The target is the lasso peptide biosynthesis PqqD family chaperone from Streptomyces: MSYSLAPHVAAAETDDGMVLLHETTGRYWMLNTTGAAVVRSLRQGKEVAEIVDELSARFSLDITRVTADVDALLKRLTEAGLVTR

The starting nanobody, numbered sequentially along its chain, is: DVQLVESGGGLVQPGGSLRLSCAASGFTISSYPTSWFRQAPGKEREFIGAISDGDVVKYYAVSEKGRFTISRDNSKNTLYLQMNSLRPEDTAVYYCAAGRTKYPSGMYSGGGYWGQGTLVTVSS

Predicted starting complex, target first:
């Protein structure tokens, strides 16, 4: 199962992250480095399992912790209407 | 009654500078992350920059790095955007917005409050 950005969501890169804006609701999220990496990978069509593997390797982090953090982020983005499953 | 009111827009020549203001009422502007966005005709609204609650951290869109400076004057409850080296592509309606929630991971959600916008036209 994969996620994608919802319709009408604009993304802007920042030095240390990313901003997602839902253009019709006006709600936005400012994401840190890890959150931005997740969103970039979703836009490339990657599955959650692949995203977790890449983040764990990139940041030298425990895969169980990364899985929990990615799942929590995706839940919050879905609740905000920024991502769909 | 929360309000954000932008001002300072107008006509400016390419290469010029302009300072926008966003006056807040109904809340203390330094208690929330606050942001600048813009929207050119026919385009999506675009993030420019933000300043965190307490003035600790500033964020800028990579595309605007070095030309625009965000600041806040807490005694006037006002957010500012200093724009330098303006180009015709900077022509847009400029909006300020206030954040809603800060998450423990250092992420923010915003867009609970928006101003009505101020028009900036950059034309020779």
């Amino acid at each position: 199962m994969s996620y994608s950005l919802a319709p009408h969501v604009a993304a802007a890169e920042t030095d240390d992250g990313m901003v997602l804006l839902h253009e019709t609701t006006g709600r936005y999220w400012m994401l840190n480095t890890t959150g931005a990496a997740v969103v970039r990978s979703l836009r490339q069509g990657k599955e959650v399992a692949e995203i977790v593997d890449e983040l764990s390797a990139r940041f030298s982090l425990d895969i169980t912790r990364v899985t929990a953090d990615v799942d929590a982020l995706l839940k919050r983005l879905t609740e905000a209407g920024l991502v769909t499953r | 009654d929360v309000q954000l009111v932008e001002s300072g827009g107008g006509l400016v020549q390419p290469g010029g500078s302009l300072r926008l203001s966003c006056a807040a009422s109904g809340f203390t502007i330094s208690s929330y992350p606050t942001s600048w966005f813009r929207q050119a005709p026919g385009k999506e609204r675009e993030f420019i920059g933000a300043i965190s609650d307490g003035d600790v951290v500033k964020y800028y869109a990579v595309s605007e790095k070095g030309r625009f400076t965000i600041s806040r004057d807490n005694s006037k409850n006002t957010l500012y955007l200093q724009m330098n080296s303006l180009r015709p592509e900077d022509t847009a309606v400029y909006y300020c917005a206030a954040g809603r929630t800060k998450y423990p991971s250092g992420m923010y959600s915003g867009g609970g409050y928006w101003g009505q916008g101020t028009l900036v036209t950059v034309s020779s």

Every structure and outcome here is a computed prediction, with no laboratory measurement behind it.

## Round 1

Binder Gly112, in CDR3, has no steady target contact. Is the Gly112Glu variant predicted to bind worse than the starting design?

No, it is predicted to bind better and becomes the current lead. Glu112 only grazes target Arg27, but attraction between their opposite charges may help even without close packing.

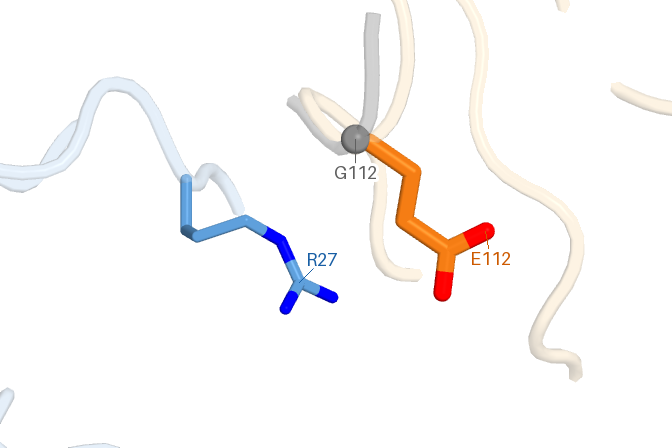
Gly112Glu beside target Arg27, with the old side chain gray, the new one orange and target residues blue. In every panel, a dashed line is a polar contact in that particular model; a bond that most other predictions lack is treated as absent in the text.

## Round 2

Binder Ala97 rests on target Tyr28, Tyr103 on target Trp29 and Arg76, and Ser109 on that same tryptophan, while Pro33 has no steady partner. Is it true that Pro33Glu, Ala97Met, Tyr103Lys and Ser109Phe together would impair recognition?

Yes, predicted recognition suffers badly, and the lead stays. No reliable bound arrangement emerges, so contacts cannot show which replacement is responsible.

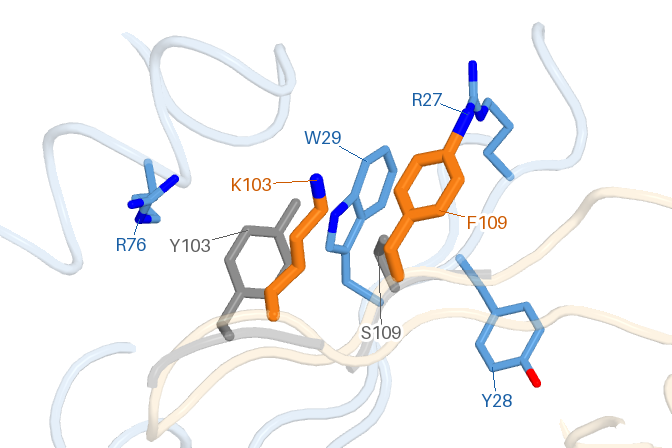
Ser109Phe and Tyr103Lys with target Arg27, Tyr28, Trp29 and Arg76.

## Round 3

Pro33Phe puts an aromatic ring at a CDR1 position with no lasting target contact. Is its effect on affinity positive, negative or null?

About null in the prediction, so proline stays. Phe33 lies against target Tyr28 and Met30, and that methionine trades binder Ala50 for Phe47. The ring may redistribute packing more than strengthen it.

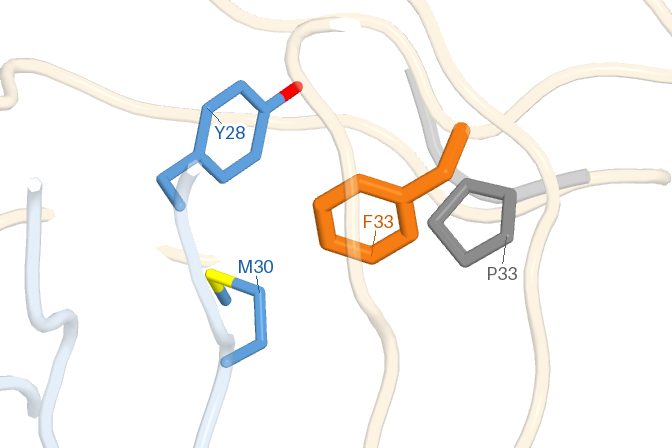
Pro33Phe with target Tyr28 and Met30.

## Round 4

Binder Tyr59, in CDR2, touches target Met30, while the backbone of CDR3's Gly110 hydrogen-bonds to target Arg27 and Tyr28. Does a variant with Tyr59Pro and Gly110Ala bind worse than the current lead?

Yes, it is predicted to be far worse and is dropped. Its placement is uncertain. Proline might distort the binder's backbone, or alanine might crowd the target strand.

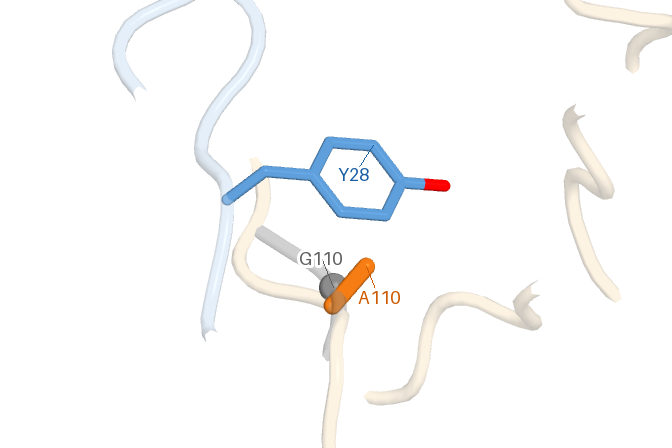
Gly110Ala with target Tyr28.

## Round 5

In CDR3, Met107 sits against target Leu31 and Leu73, and Tyr108 pairs backbones with target Met30. Would Met107Leu with Tyr108Arg impair recognition?

Yes, the predicted loss is large, and neither is kept. Leu107 reaches target Trp29, Leu31, Arg76 and Leu77, and Arg108 retains the pairing. Binder Pro33 and Tyr59 gain contacts, but Lys65 loses its salt bridge to target Asp15. Such scattered changes suggest that the whole nanobody settles less favorably.

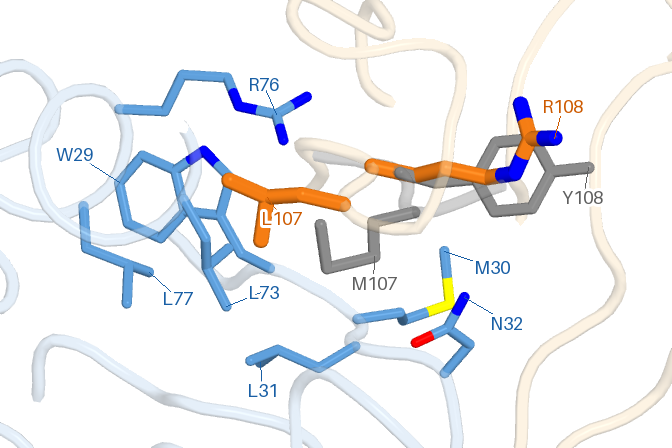
Met107Leu and Tyr108Arg with target residues including Trp29, Met30, Leu31 and Leu73.

## Round 6

Binder Ala98, Ser109, Gly110 and Glu112 lie along target Arg27 to Trp29, with Gly110 supplying backbone hydrogen bonds. Do Ala98His, Ser109Met, Gly110Val and Glu112Gln raise affinity, lower it or leave it alone?

They lower predicted affinity, so the lead stands. Val110 still pairs with target Tyr28 and adds packing there and on Met30, while Gln112 hydrogen-bonds to target Arg27. These contacts do not explain the decline, though losing glycine's flexibility or glutamate's charge could.

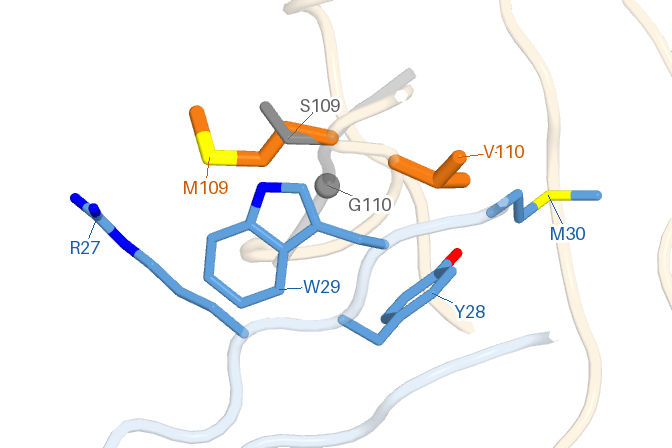
Gly110Val and Ser109Met with target Arg27 through Met30.

## Round 7

Thr101Ser removes a methyl group from a CDR3 residue with no steady target partner. Is this variant a weaker binder than the current lead?

No, the two are predicted to be comparable, and threonine stays. Ser101 finds no partner either. The salt bridge from binder Lys65 to target Asp15 disappears at little apparent cost, so its loss alone probably does not explain round 5.

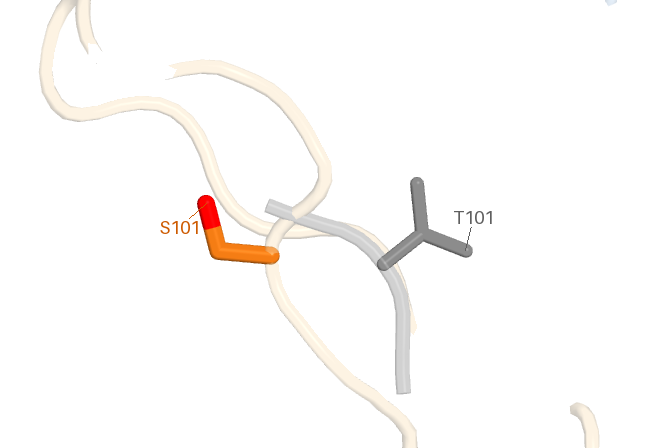
Thr101Ser, with no target residue close enough to be drawn.

## Round 8

Binder Tyr103 leans on target Trp29 and Arg76, and binder Ser109 also meets Trp29. Is it true that Tyr103Trp with Ser109Gly would impair recognition?

No, predicted recognition improves, and both enter the lead. Trp103 keeps the old partners and adds target Leu31, Leu73 and Leu77, while Gly109 just brushes target Tyr28 and Trp29. Binder Pro104 now meets target Arg76, and Met107 meets target Asn32. The larger ring plausibly fills a hydrophobic patch between strand and helix, though the glycine may share the credit.

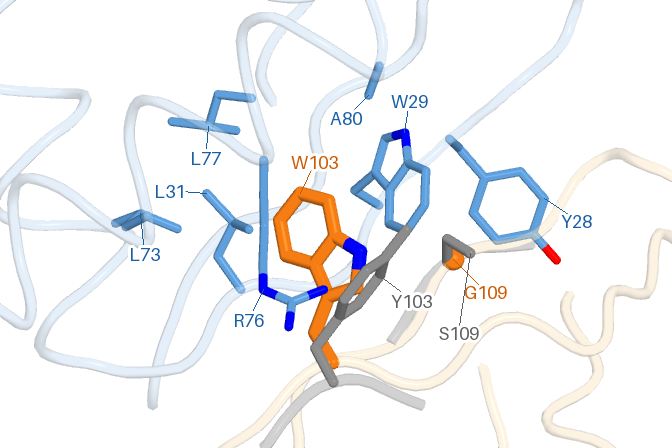
Tyr103Trp and Ser109Gly with target residues including Trp29, Leu31, Leu73, Arg76 and Leu77.

## Round 9

Binder Ser35 and Gly110 hydrogen-bond to target Tyr28, Pro104 touches target Arg76, and Ser105 bonds through its backbone to target Asn32. Is the combined effect of Ser35Lys, Pro104Phe, Ser105Thr and Gly110Arg on affinity positive, negative or null?

It is predicted to be strongly negative, and all are discarded. The complex is too uncertain to read, but long, charged side chains may fit poorly around target Tyr28.

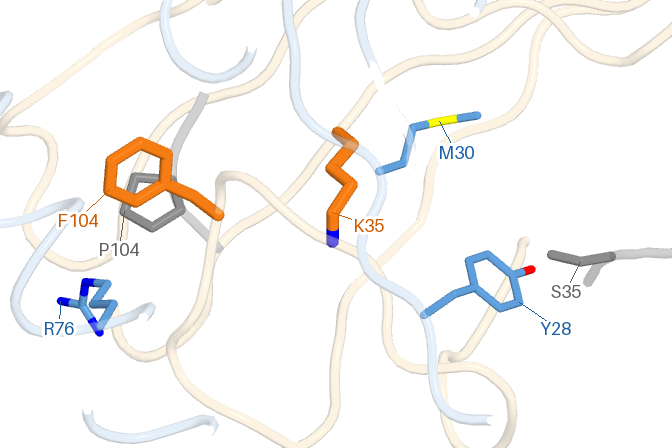
Pro104Phe and Ser35Lys with target Tyr28, Met30 and Arg76.

## Round 10

Ser35Tyr and Gly110Phe give aromatic rings to two binder residues that hydrogen-bond to target Tyr28. Does this variant bind worse than the current lead?

Yes, far worse by prediction, and the lead is unchanged. Again there is no dependable bound structure. Since charged and aromatic pairs both fare poorly here, limited room is a reasonable guess.

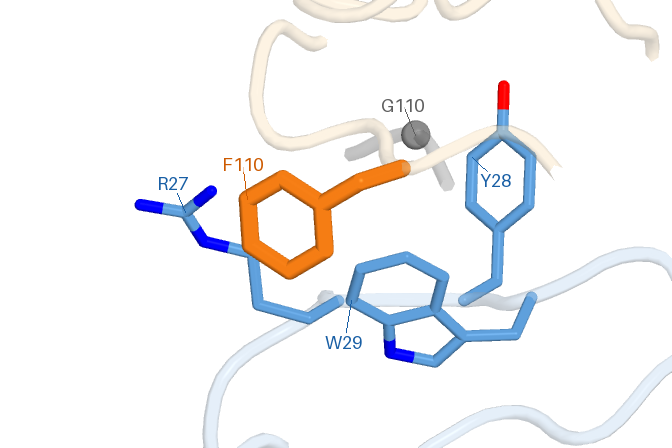
Gly110Phe, laid onto the earlier design's pose, with target Arg27, Tyr28 and Trp29.

## Round 11

The backbones of binder Ser105, Tyr108 and Gly110 bond to target Asn32, Met30 and Tyr28 respectively, and Glu112 rests on target Arg27. Would Ser105Asn, Tyr108Asp, Gly110Asn and Glu112Asp impair recognition?

Yes, modelled recognition falls sharply, and none is retained. Asn105 bonds to target Glu79, Asn110 still pairs with target Tyr28, and Asp112 forms a salt bridge with target Arg27. However, Asp108 bonds to target Trp29 instead of Met30, and Trp103 leaves target Leu31, Arg76 and Leu77. The new polar contacts apparently cannot repay the lost pairing and packing.

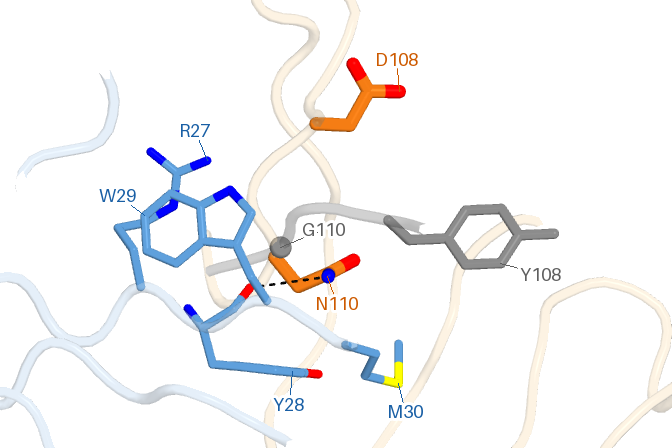
Gly110Asn and Tyr108Asp with target Arg27 through Met30.

## Round 12

Binder Val56 has no steady contact, Trp103 and Met107 cover the patch around target Leu31 and Leu73, and Tyr108 pairs with target Met30. Which way, if any, do Val56Asp, Trp103Tyr, Met107Leu and Tyr108Arg move affinity?

Predicted affinity drops steeply, so the lead holds. Arg108 gains a salt bridge to target Asp16, but Tyr103 reaches none of the target leucines. The backbone bond to target Tyr28 also passes from binder Gly110 to Gly111, suggesting that the loop slips along the strand.

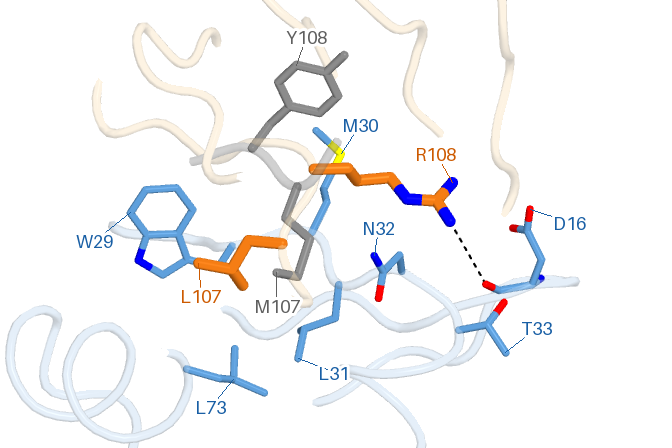
Met107Leu and Tyr108Arg with target residues including Asp16, Met30, Leu31 and Leu73.

## Round 13

Binder Trp103 spans target Trp29, Arg76 and the nearby leucines, while Gly110 pairs with target Tyr28. Is a variant with Trp103Val and Gly110Ile worse at binding than the current lead?

Yes, it is computed to be much worse and is set aside. Val103 makes no lasting contact, probably because it is too short. Ile110 touches target Trp29 but gives up the backbone pairing. Either loss could matter.

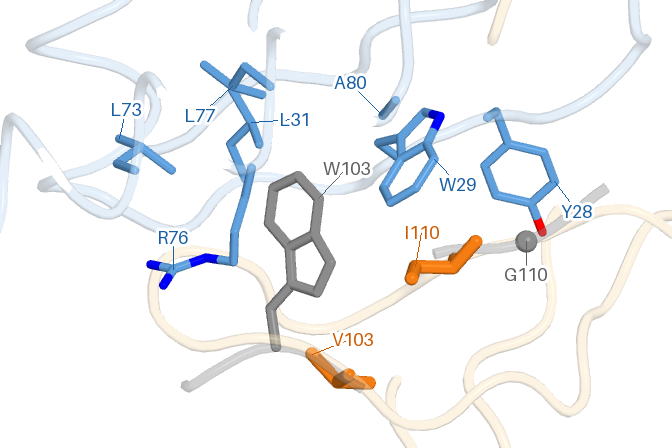
Trp103Val and Gly110Ile with target residues including Tyr28, Trp29, Leu73 and Arg76.

## Round 14

Binder Tyr59 touches target Met30, Trp103 fills the leucine patch, Pro104 meets target Arg76, and Glu112 meets target Arg27. Is it true that Tyr59Phe, Trp103Ile, Pro104Gln and Glu112Gln would impair recognition?

Yes, severely in the prediction, and none carries forward. Gln104 hydrogen-bonds to target Arg76, but Phe59 loses its contact, Ile103 keeps only target Trp29, and Gln112 scarcely reaches target Arg27. Thinner packing at several sites is the likely cost.

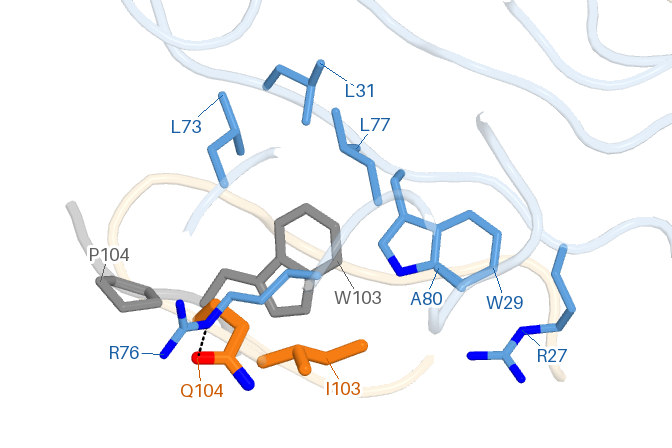
Trp103Ile and Pro104Gln with target residues including Trp29, Leu31, Leu73 and Arg76.

## Round 15

Binder Pro33 and Thr34 lack steady contacts, Thr101 now rests on target Trp29, and Tyr108 pairs with target Met30. Is the effect of Pro33Met, Thr34Val, Thr101Ser and Tyr108Gln on affinity positive, negative or null?

The predicted effect is positive, and all four join the lead. Met33 lies against target Tyr28 and Met30, Ser101 adds a hydrogen bond to target Arg27, Gln108 preserves the pairing, and Val34 has no steady partner. Binder Trp103 loses target Leu31, and Ser105 its bond to target Asn32. Since Pro33Phe and Thr101Ser each changed little in an earlier lead, the gain may depend on the combination.

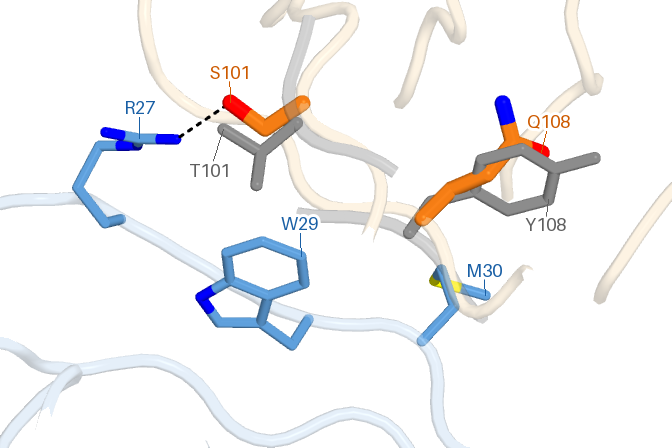
Tyr108Gln and Thr101Ser with target Arg27, Trp29 and Met30.

## Round 16

Binder Ser101 contacts target Arg27 and Trp29, while Lys102, Gly109 and Gly111 skim the target between Gly26 and Trp29. Would Ser101Thr, Lys102Arg, Gly109Ser and Gly111Val impair recognition?

Yes, a large loss is predicted, and the lead remains. No trustworthy contacts emerge. Earlier leads accommodated Thr101 and Ser109, which casts some suspicion on branched Val111, although Arg102 cannot be excluded.

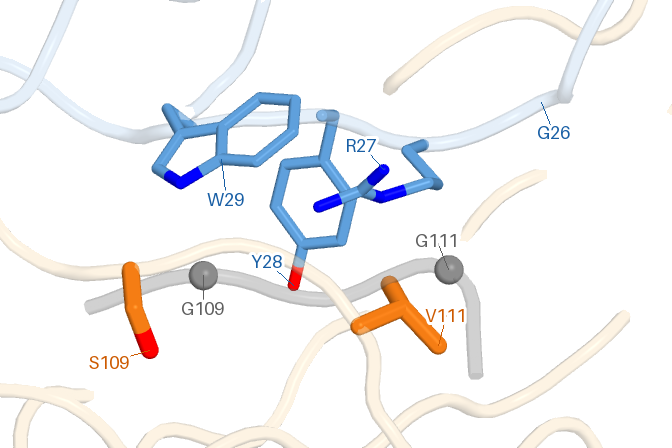
Gly111Val and Gly109Ser with target Gly26 through Trp29.

## Round 17

Binder Val57, in CDR2, makes no consistent target contact. Does the Val57Lys variant bind worse than the current lead?

No, predicted binding is comparable, and valine stays. Lys57 forms a salt bridge with target Asp16, but the cost of shedding water and ordering a flexible side chain may cancel the benefit.

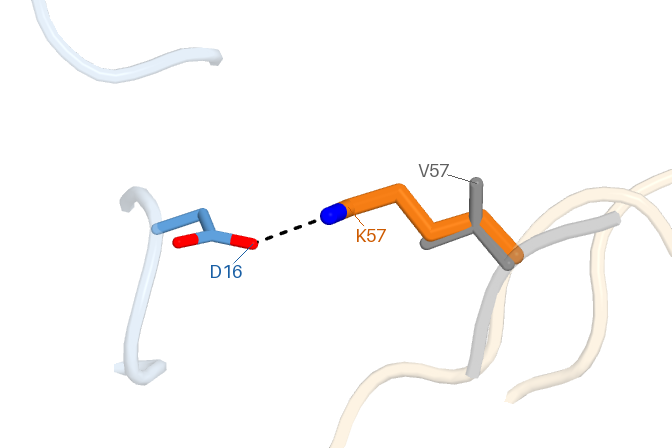
Val57Lys with target Asp16.

## Round 18

Binder Gly111 lightly brushes target Gly26, Arg27 and Tyr28. Does Gly111Tyr raise affinity, lower it or leave it unchanged?

It greatly lowers predicted affinity, so glycine stays. The variant cannot be placed with confidence. This lone replacement suggests that the position needs glycine's small size or backbone freedom.

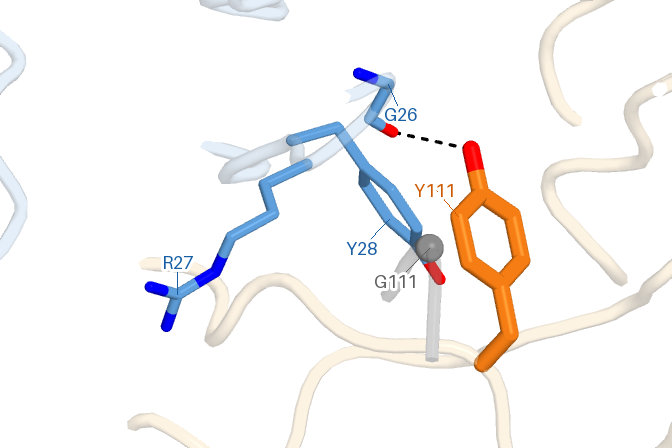
Gly111Tyr with target Gly26, Arg27 and Tyr28.

## What this target wants

The best design carries Pro33Met, Thr34Val, Thr101Ser, Tyr103Trp, Tyr108Gln, Ser109Gly and Gly112Glu. Its interface is confidently modelled, and it is predicted to bind far better than the start.

Its sequence is: DVQLVESGGGLVQPGGSLRLSCAASGFTISSYMVSWFRQAPGKEREFIGAISDGDVVKYYAVSEKGRFTISRDNSKNTLYLQMNSLRPEDTAVYYCAAGRSKWPSGMQGGGEYWGQGTLVTVSS

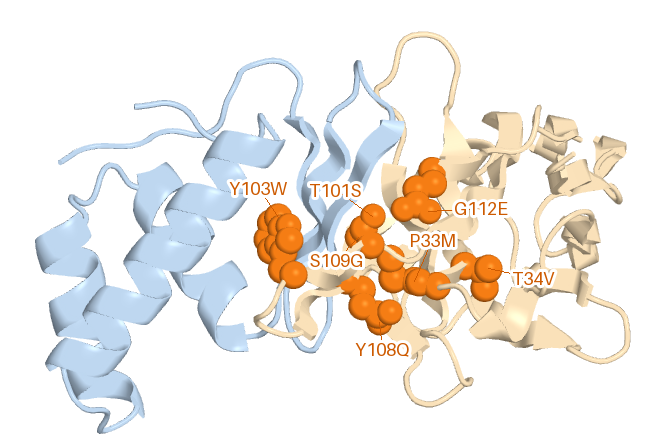
The whole final complex, with the target pale blue, the binder pale orange and side chains that differ from the start as orange spheres.

The predictions favor a CDR3 that lies closely along the target strand, with binder positions 108 and 110 pairing backbones with target Met30 and Tyr28. Tyrosine or glutamine serves at 108, and glycine is preferred at 110 and 111, although 110 was never changed alone. Tryptophan at 103 and methionine at 107 suit the hydrophobic patch between strand and helix, and glutamate at 112 complements target Arg27.

Around target Tyr28, the favored design keeps a small hydrogen-bonding Ser35, with packing from Met33, Phe37, Ala97 and Trp114. Framework Phe47 and Val62 extend the interface toward target Ala12 through Thr14, though neither was varied.

The predictions argue against bulk at binder positions 35, 110 and 111, smaller side chains at 103, and charge at 108, with most of that evidence coming from combined replacements. They give little reward for an added peripheral salt bridge, and favor keeping the backbone pairing and hydrophobic packing intact.